User: The target is nucleoside kinase from Bacillota: MTPTRKQQLFLISGASCVGKSTLCEELFHRETAYIVLESDLIWREVYDTPEDNYRAFRQVWMRICSNVSQIGLPVVLCGCAIPEQFEALPERALFTETHYLAAVCNDAEMRRRICEGRGVTDEKWIRSSLDFNRWLRENAGQTTPKITLLDTTSLTPQQAAVLADRWITERLKP

The starting nanobody, numbered sequentially along its chain, is: QVQLVESGGGLVQAGGSLRLSCAASGSISIRIASGWYRQAPGKQRELVAAIFSPGIIIYADSVKGRFTLSRDNAKNTVYLQMNSLKPEDTAVYYCNVISSGDYWGQGTQVTVSS

Modelled complex:
Amino acid sequence: MTPTRKQQLFLISGASCVGKSTLCEELFHRETAYIVLESDLIWREVYDTPEDNYRAFRQVWMRICSNVSQIGLPVVLCGCAIPEQFEALPERALFTETHYLAAVCNDAEMRRRICEGRGVTDEKWIRSSLDFNRWLRENAGQTTPKITLLDTTSLTPQQAAVLADRWITERLKP
Amino acid sequence: QVQLVESGGGLVQAGGSLRLSCAASGSISIRIASGWYRQAPGKQRELVAAIFSPGIIIYADSVKGRFTLSRDNAKNTVYLQMNSLKPEDTAVYYCNVISSGDYWGQGTQVTVSS
């Protein structure tokens, strides 16, 4: 059933260690007019769907977000997402609007954060994370809907959260 | 110790199709992150198609709509279906899998003639 009132889903993504997780944690603890959910909460140990390139995983999360939104607040889902993978799902019809933000940073700072932020020096992820971060920087303007970029290179987690909160609240206005 | 084995490359006329295969040894799981990169002579290696964790699938803009990344988990194999091939797709194609480490195949040559 198509919703009869405004139901907004906000998606915040980014490559590993660009500051997405700390940004989302800051939003989670703020007093806000929206509900923040972290998709990684159930990943791997609880629900892992690599066989279909995580299509079922994305469908489950959209259904959870729709159910949660029934309390009358918009939902912010933190996780790796691009419009092409979400906009084509049947569950897209559960929302009147979807909005995409991606945290990005420059390569040098990203390498530094990867080494510091994981608790294990995990060089195997550096190149793929840099590739995804670069793809976001180069392609955000060409997706439908477009991805808003938040450059975290010189931001604290608190500063990034303020900017993300502004991006969300500006889109909540009637 | 061959960990990733690419196959399916070769010479093809423009407009043709090829399917690349990358079979991973049983100790290397393709499920987390896997994909294909390519390197043309005198160029830097570039992303072609990859699945990044968790499940973000991206394609280079130059191949979008023509190439399809897929996987067969039972065979621990990653595929790249390449349709509507162009001379500019000529390159060595490398399979990449990230699991316990960052693994790369030796490469398979794709040559597209006009």
């Amino acid at each position: 059933m198509t919703p009869t009132r405004k139901q907004q889903l906000f998606l915040i993504s980014g490559a590993s260690c660009v500051g997405k997780s700390t940004l989302c944690e800051e939003l989670f603890h703020r007093e806000t007019a929206y509900i923040v959910l972290e998709s990684d909460l159930i990943w791997r140990e609880v629900y892992d769907t690599p066989e279909d390139n995580y299509r079922a995983f994305r469908q489950v999360w959209m259904r959870i977000c729709s159910n949660v939104s029934q309390i009358g607040l918009p939902v912010v889902l933190c996780g790796c997402a691009i419009p092409e993978q979400f906009e084509a799902l049947p569950e897209r019809a559960l929302f009147t609007e979807t909005h995409y933000l991606a945290a990005v940073c420059n390569d040098a700072e990203m390498r530094r954060r990867i080494c510091e932020g994981r608790g294990v020096t995990d060089e195997k992820w550096i190149r793929s994370s840099l590739d995804f971060n670069r793809w976001l920087r180069e392609n955000a303007g060409q997706t439908t809907p477009k991805i808003t970029l938040l450059d975290t290179t010189s931001l604290t987690p608190q500063q990034a959260a303020v900017l993300a909160d502004r991006w969300i609240t500006e889109r909540l206005k009637p | 110790q061959v960990q990733l084995v690419e196959s399916g490359g070769g010479l093809v006329q423009a407009g043709g199709s090829l399917r690349l295969s990358c079979a991973a040894s049983g100790s290397i799981s393709i499920r987390i992150a896997s994909g294909w990169y390519r390197q043309a002579p005198g160029k830097q290696r570039e992303l072609v198609a990859a699945i990044f964790s968790p499940g973000i699938i991206i394609y280079a803009d130059s191949v979008k709509g023509r190439f399809t990344l897929s996987r067969d988990n039972a065979k621990n194999t990653v595929y790249l279906q390449m349709n509507s091939l162009k001379p500019e797709d000529t390159a060595v194609y490398y399979c990449n899998v990230i699991s316990s480490g960052d693994y790369w195949g030796q490469g398979t040559q794709v040559t597209v003639s006009s």

All structures and binding outcomes here are computed predictions, not measurements.

The first variant changes the binder's isoleucine 56 to leucine, serine 100 to glycine and glycine 101 to leucine. Ile56 rests against target Cys80, Ala81 and Phe132, while the other two graze target Lys124. This variant and the starting template are predicted to bind about equally: true or false?

Advisor: False; predicted binding is far worse, with no reliable pose. Moving a glycine may reshape CDR3, but the CDR2 replacement could also be responsible.

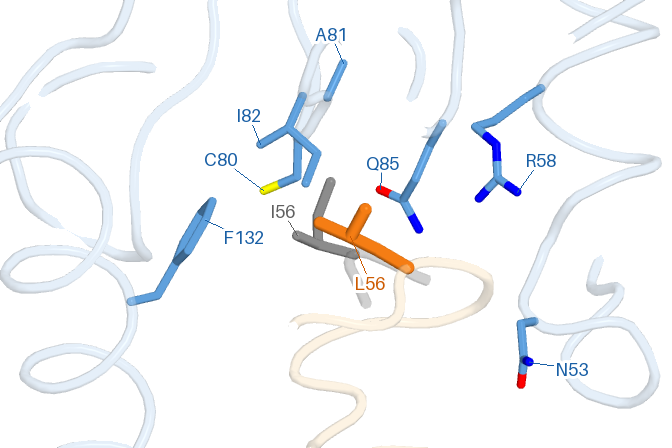
Isoleucine 56 to leucine, overlaid on the template's pose near Cys80, Ala81 and Phe132, with the old side chain gray, the new orange and target residues blue. In every panel, a dashed line is a polar contact in that particular model; the text goes by what most predictions agree on, which may be fewer bonds.

User: With isoleucine 32 to arginine and isoleucine 98 to proline, does the binder hold on as well? Both isoleucines touch target Trp125, and Ile98 also meets Lys124.

Advisor: No, its predicted hold is much weaker, and its placement is uncertain. Arginine may be repelled by target Lys124, and proline may distort CDR3.

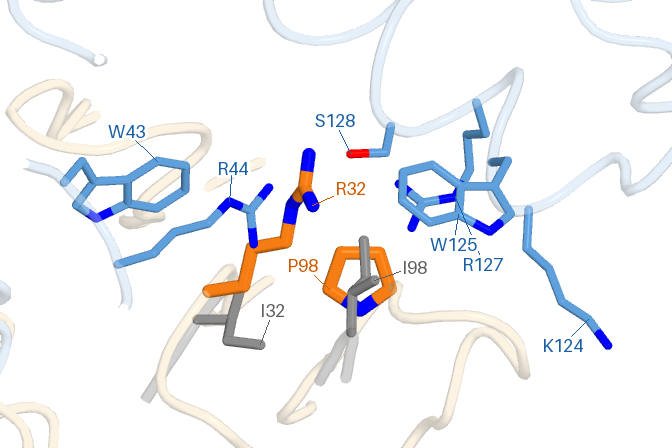
Isoleucine 32 to arginine and isoleucine 98 to proline, with target Lys124 and Trp125.

User: In CDR3, Ser99 hydrogen-bonds through the backbone to target Lys124, which Ser100 brushes. True or false: serine 99 to threonine with serine 100 to asparagine changes binding very little.

Advisor: False; computed binding deteriorates sharply, leaving no dependable pose. These replacements are chemically mild, and the contacts do not explain so large a loss.

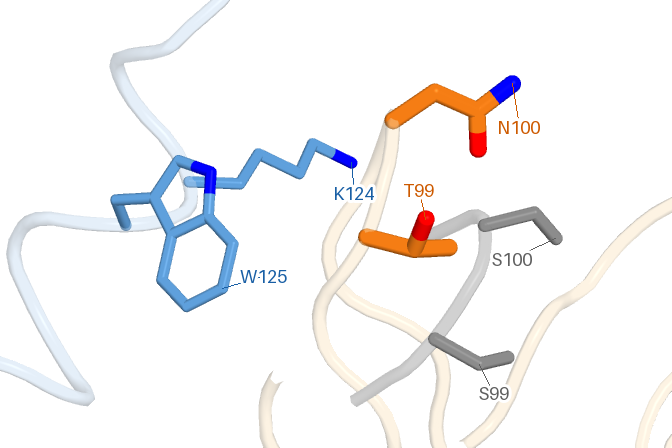
Serine 99 to threonine and serine 100 to asparagine, beside target Lys124 and Trp125.

User: Suppose we make isoleucine 51 to valine and asparagine 96 to arginine. Ile51 skims target Asn53, and Asn96 hydrogen-bonds to target Arg127. Would the binder be poorer?

Advisor: Yes, far poorer in the prediction, with no convincing placement. A long, positive side chain facing target Arg127 is a plausible cause, though valine may contribute.

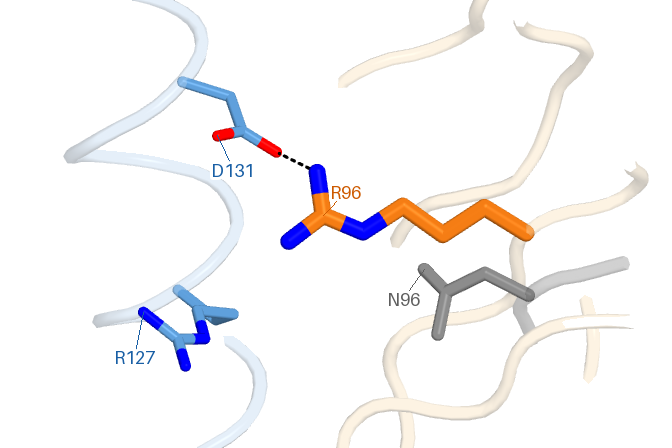
Asparagine 96 to arginine, with target Arg127 and Asp131.

User: Are arginine 31 to tyrosine, serine 53 to leucine and asparagine 96 to serine bad news together? Arg31 lies against target Pro50, Ser53 grazes Trp43 and Cys80, and Asn96 bonds to Arg127.

Advisor: Yes, predicted binding is worse. Ser96 keeps the hydrogen bond and Leu53 packs against target Trp43, but Tyr31 finds no stable partner. Despite gains elsewhere, binder Ala33 and Ile98 lose target Trp125, and binder Asn73 loses Glu51, which may explain the decline.

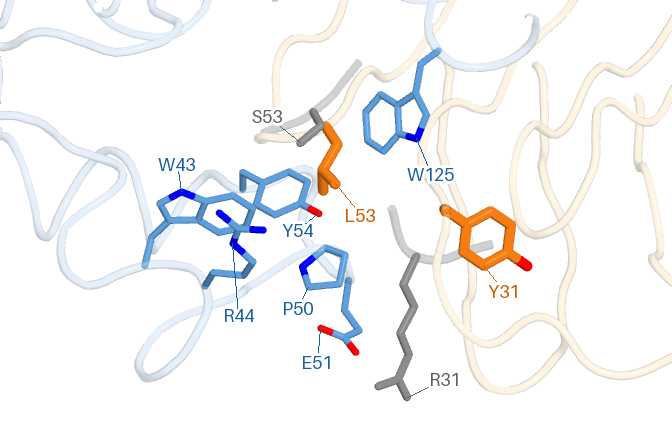
Serine 53 to leucine and arginine 31 to tyrosine, with target Trp43, Pro50 and Glu51.

User: Binder Ile57 touches target Asn53, while Asp102 lies against target Lys124 and forms a salt bridge with Arg127. Does isoleucine 57 to threonine with aspartate 102 to glycine help or hurt?

Advisor: It hurts predicted binding badly, and no trustworthy pose emerges. Glycine cannot form the salt bridge, a likely cost, although threonine's share is unknown.

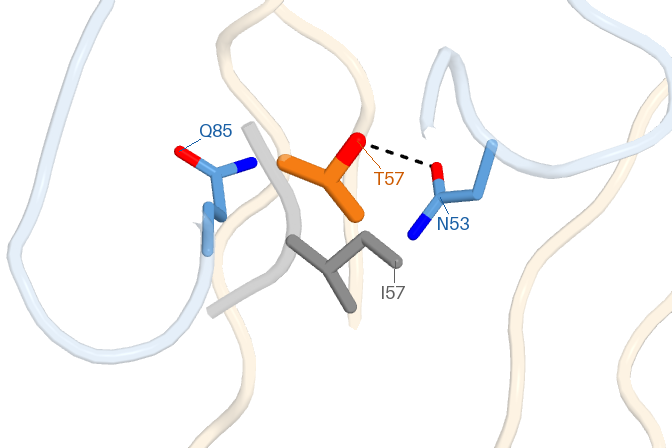
Isoleucine 57 to threonine, near target Asn53 and Gln85.

User: Binder Phe52 packs against target Ser128 and Phe132, and Ser53 lightly contacts Trp43 and Cys80. My claim is that phenylalanine 52 to tyrosine with serine 53 to aspartate binds about like the template. True?

Advisor: False; modelled binding is far worse, without a settled pose. Burying a new hydroxyl or charge among largely nonpolar target residues may be costly.

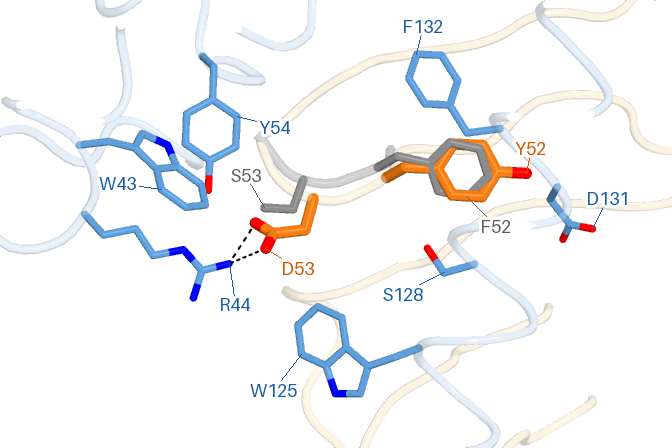
Phenylalanine 52 to tyrosine and serine 53 to aspartate, with target Trp43, Ser128 and Phe132.

User: Does the binder hold on as well with asparagine 96 to glycine and aspartate 102 to histidine? Both original residues engage target Arg127, and Asp102 also touches Lys124.

Advisor: No, it is expected to hold far less well, and its position is unresolved. Removing a hydrogen-bonding side chain and a negative charge together probably leaves target Arg127 poorly matched.

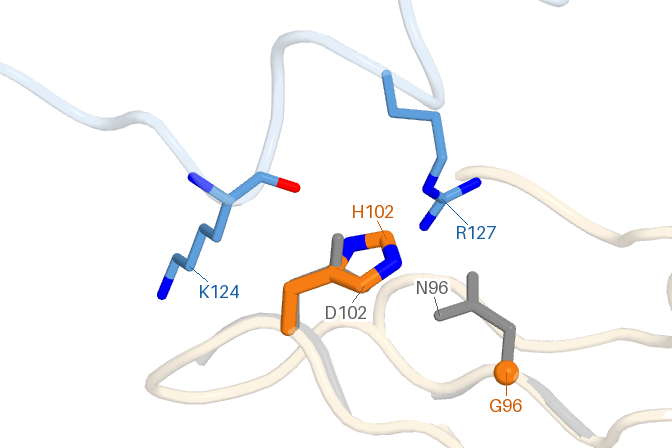
Aspartate 102 to histidine and asparagine 96 to glycine, overlaid on the template's pose by target Lys124 and Arg127.

User: Take isoleucine 32 to leucine, isoleucine 56 to methionine and isoleucine 98 to glutamate. Ile32 and Ile98 touch target Trp125, Ile98 also Lys124, and Ile56 meets Cys80, Ala81 and Phe132. True or false: binding changes little.

Advisor: False; predicted binding falls steeply, with no reliable pose. Glutamate may be a poor substitute for Ile98's nonpolar contact with the tryptophan, but it is not tested alone.

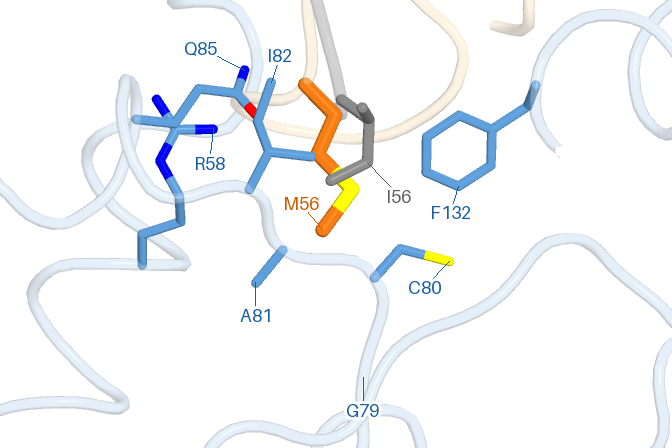
Isoleucine 56 to methionine, overlaid on the template's pose near target Cys80, Ala81 and Phe132.

User: Suppose CDR2 carries phenylalanine 52 to methionine and proline 54 to leucine. Phe52 contacts target Ser128 and Phe132, and Pro54 contacts target Trp43, Tyr54 and Cys80. Would the binder be poorer?

Advisor: No, it is predicted to be better, and becomes the template. Met52 keeps the same partners, while Leu54 retains Trp43 and Tyr54 but leaves Cys80. Binder Tyr59 and Asn73 gain backbone-mediated hydrogen bonds with target Trp135 and Glu51, though binder Ile57 loses Asn53. Replacing rigid proline may let the loop settle better.

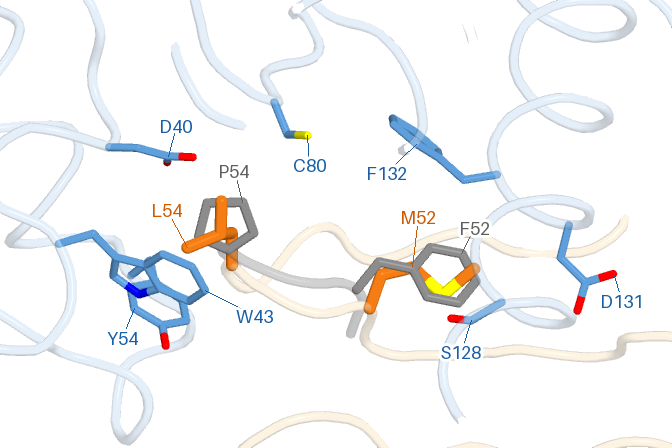
Proline 54 to leucine and phenylalanine 52 to methionine, with target Trp43, Tyr54 and Phe132.

User: Is isoleucine 58 to proline with glycine 101 to glutamine bad news? Ile58 sits against target Phe132 and Trp135, and Gly101 just reaches Lys124.

Advisor: Yes, computed binding is far worse, and the pose is uncertain. Proline could disrupt the strand facing those aromatic rings, or CDR3 may need glycine's flexibility.

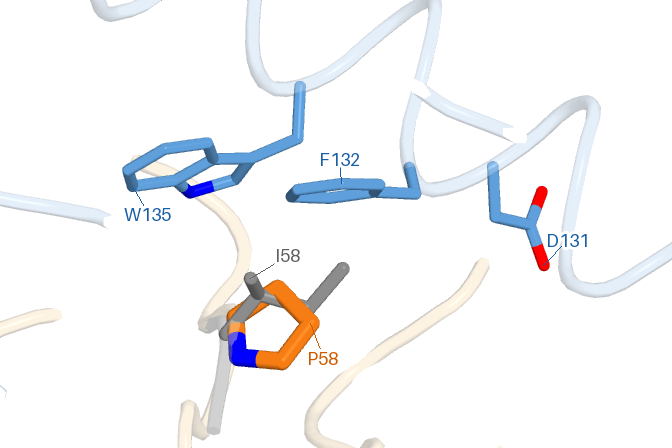
Isoleucine 58 to proline, overlaid on the template's pose beside target Phe132 and Trp135.

User: Does methionine 52 to phenylalanine with isoleucine 58 to valine help or hurt? Met52 touches target Ser128 and Phe132, and Ile58 touches Phe132 and Trp135.

Advisor: It helps predicted binding, giving a new template. The restored Phe52 keeps those partners and adds target Asp131, and Val58 retains both aromatic neighbors, although binder Tyr37 stops packing against Arg127. The ring may fill its space better, but valine could share the credit.

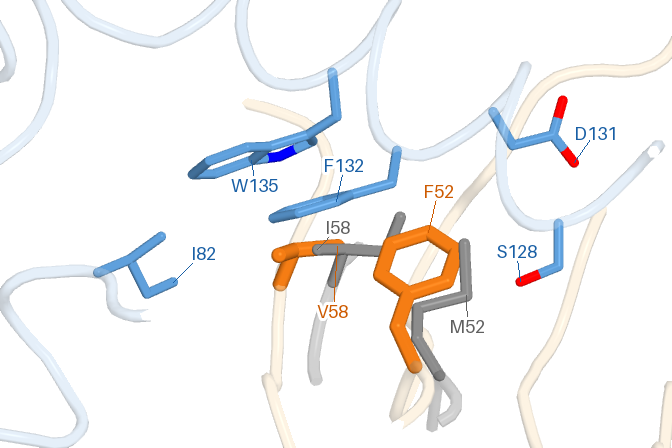
Methionine 52 to phenylalanine and isoleucine 58 to valine, with target Asp131, Phe132 and Trp135.

User: Consider glycine 55 to lysine, isoleucine 56 to lysine and isoleucine 98 to glutamate. Gly55 skims target Asn53, Tyr54, Arg58 and Gln85; Ile56 meets Cys80, Ala81, Ile82 and Phe132; Ile98 meets Lys124 and Trp125. Is it true that this binds about like the template?

Advisor: No; predicted binding is far worse, with no credible placement. Lysines may crowd CDR2 and repel target Arg58, and glutamate again removes Ile98's nonpolar surface.

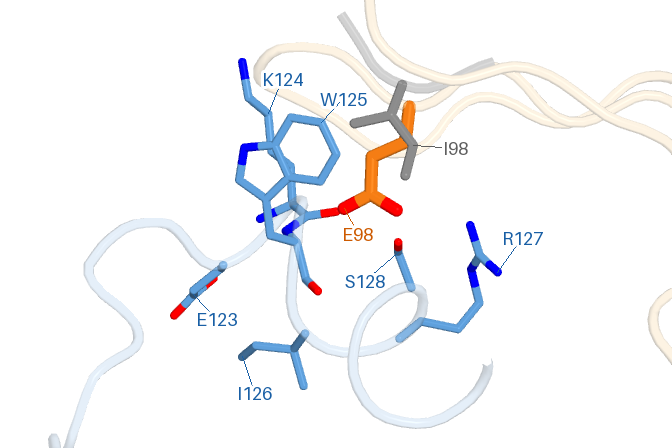
Isoleucine 98 to glutamate, overlaid on the template's pose near target Lys124 and Trp125.

User: Does the hold survive isoleucine 51 to leucine and leucine 54 to isoleucine? Ile51 touches target Asn53, while Leu54 packs against target Trp43 and Tyr54 and has a backbone hydrogen bond with Arg58.

Advisor: The modelled hold is weaker. Leu51 keeps Asn53, but Ile54 trades target Tyr54 and Arg58 for Cys80 and Phe132 while retaining Trp43. Binder Asn73 also loses its bond to Glu51. Branching next to the backbone may suit position 54 less well.

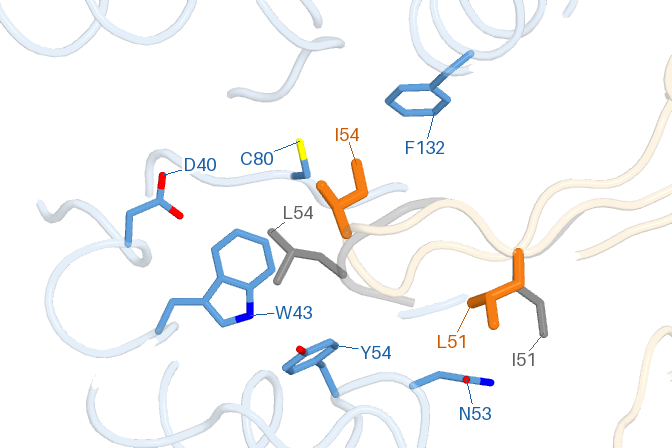
Leucine 54 to isoleucine and isoleucine 51 to leucine, with target Trp43, Asn53 and Tyr54.

User: True or false: isoleucine 32 to glutamate, leucine 54 to methionine and isoleucine 56 to glutamine change binding very little. Ile32 touches target Trp125; Leu54 engages Trp43, Tyr54 and Arg58; Ile56 meets Cys80, Ala81, Ile82 and Phe132.

Advisor: False; predicted binding improves, and this becomes the template. Glu32 keeps Trp125 and forms a salt bridge with target Lys124, which binder Asp102 stops touching. Met54 gives up the Arg58 bond but reaches target Phe57 alongside Trp43 and Tyr54. Gln56 retains only Ile82 and Phe132. Charge pairing and methionine's reach are both plausible contributors.

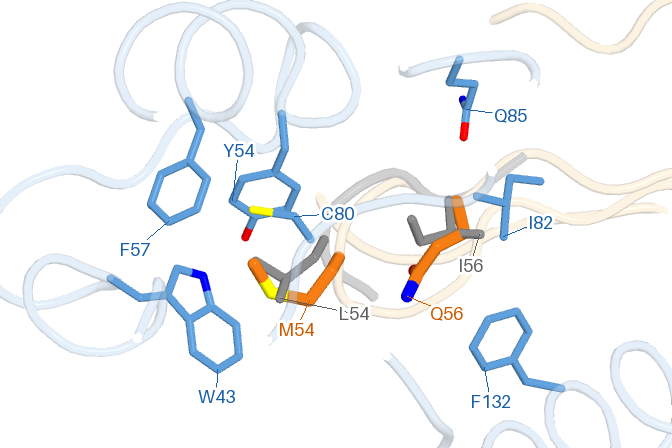
Leucine 54 to methionine and isoleucine 56 to glutamine, with target Trp43, Tyr54, Phe57 and Phe132.

User: Suppose we add glycine 55 to threonine and serine 99 to tryptophan. These positions make backbone hydrogen bonds with target Gln85 and Lys124, respectively. Would the binder be poorer?

Advisor: Yes, far poorer by prediction, with no dependable pose. Added bulk at either position may disturb the close backbone approach.

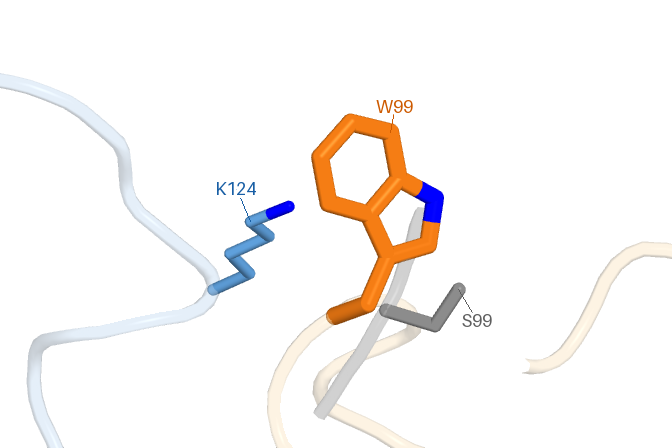
Serine 99 to tryptophan, overlaid on the template's pose beside target Lys124.

User: Which design is best overall, and what does this target want?

Advisor: The best carries isoleucine 32 to glutamate, proline 54 to methionine, isoleucine 56 to glutamine and isoleucine 58 to valine. It has a confidently modelled interface and is predicted to bind far better than the start: QVQLVESGGGLVQAGGSLRLSCAASGSISIREASGWYRQAPGKQRELVAAIFSMGQIVYADSVKGRFTLSRDNAKNTVYLQMNSLKPEDTAVYYCNVISSGDYWGQGTQVTVSS

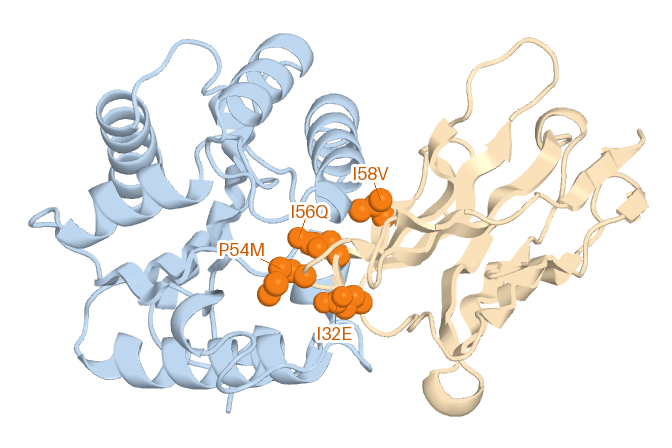
The final complex, with the target pale blue, the binder pale orange and side chains differing from the start as orange spheres.

The predictions favor nonpolar CDR2 side chains against the target's aromatic residues: Phe52 on Phe132, flexible Met54 among Trp43, Tyr54 and Phe57, and Val58 on Trp135. Position 56 accommodates neutral, polar glutamine.

Around target Lys124 and Arg127, they favor acidic partners, binder Glu32 and Asp102, with hydrogen bonds from Tyr37 and Asn96, while Ile98 covers target Trp125. Binder Arg31 and Lys64 pair with target Glu51 and Glu84, and small Gly55 and Ser99 provide backbone hydrogen bonds.

They disfavor arginine at binder positions 32 and 96, loss of Asp102 or Ile98, proline at 58, and larger residues at 53, 55, 99 or 101. Since every variant combines replacements, each of these preferences remains an inference.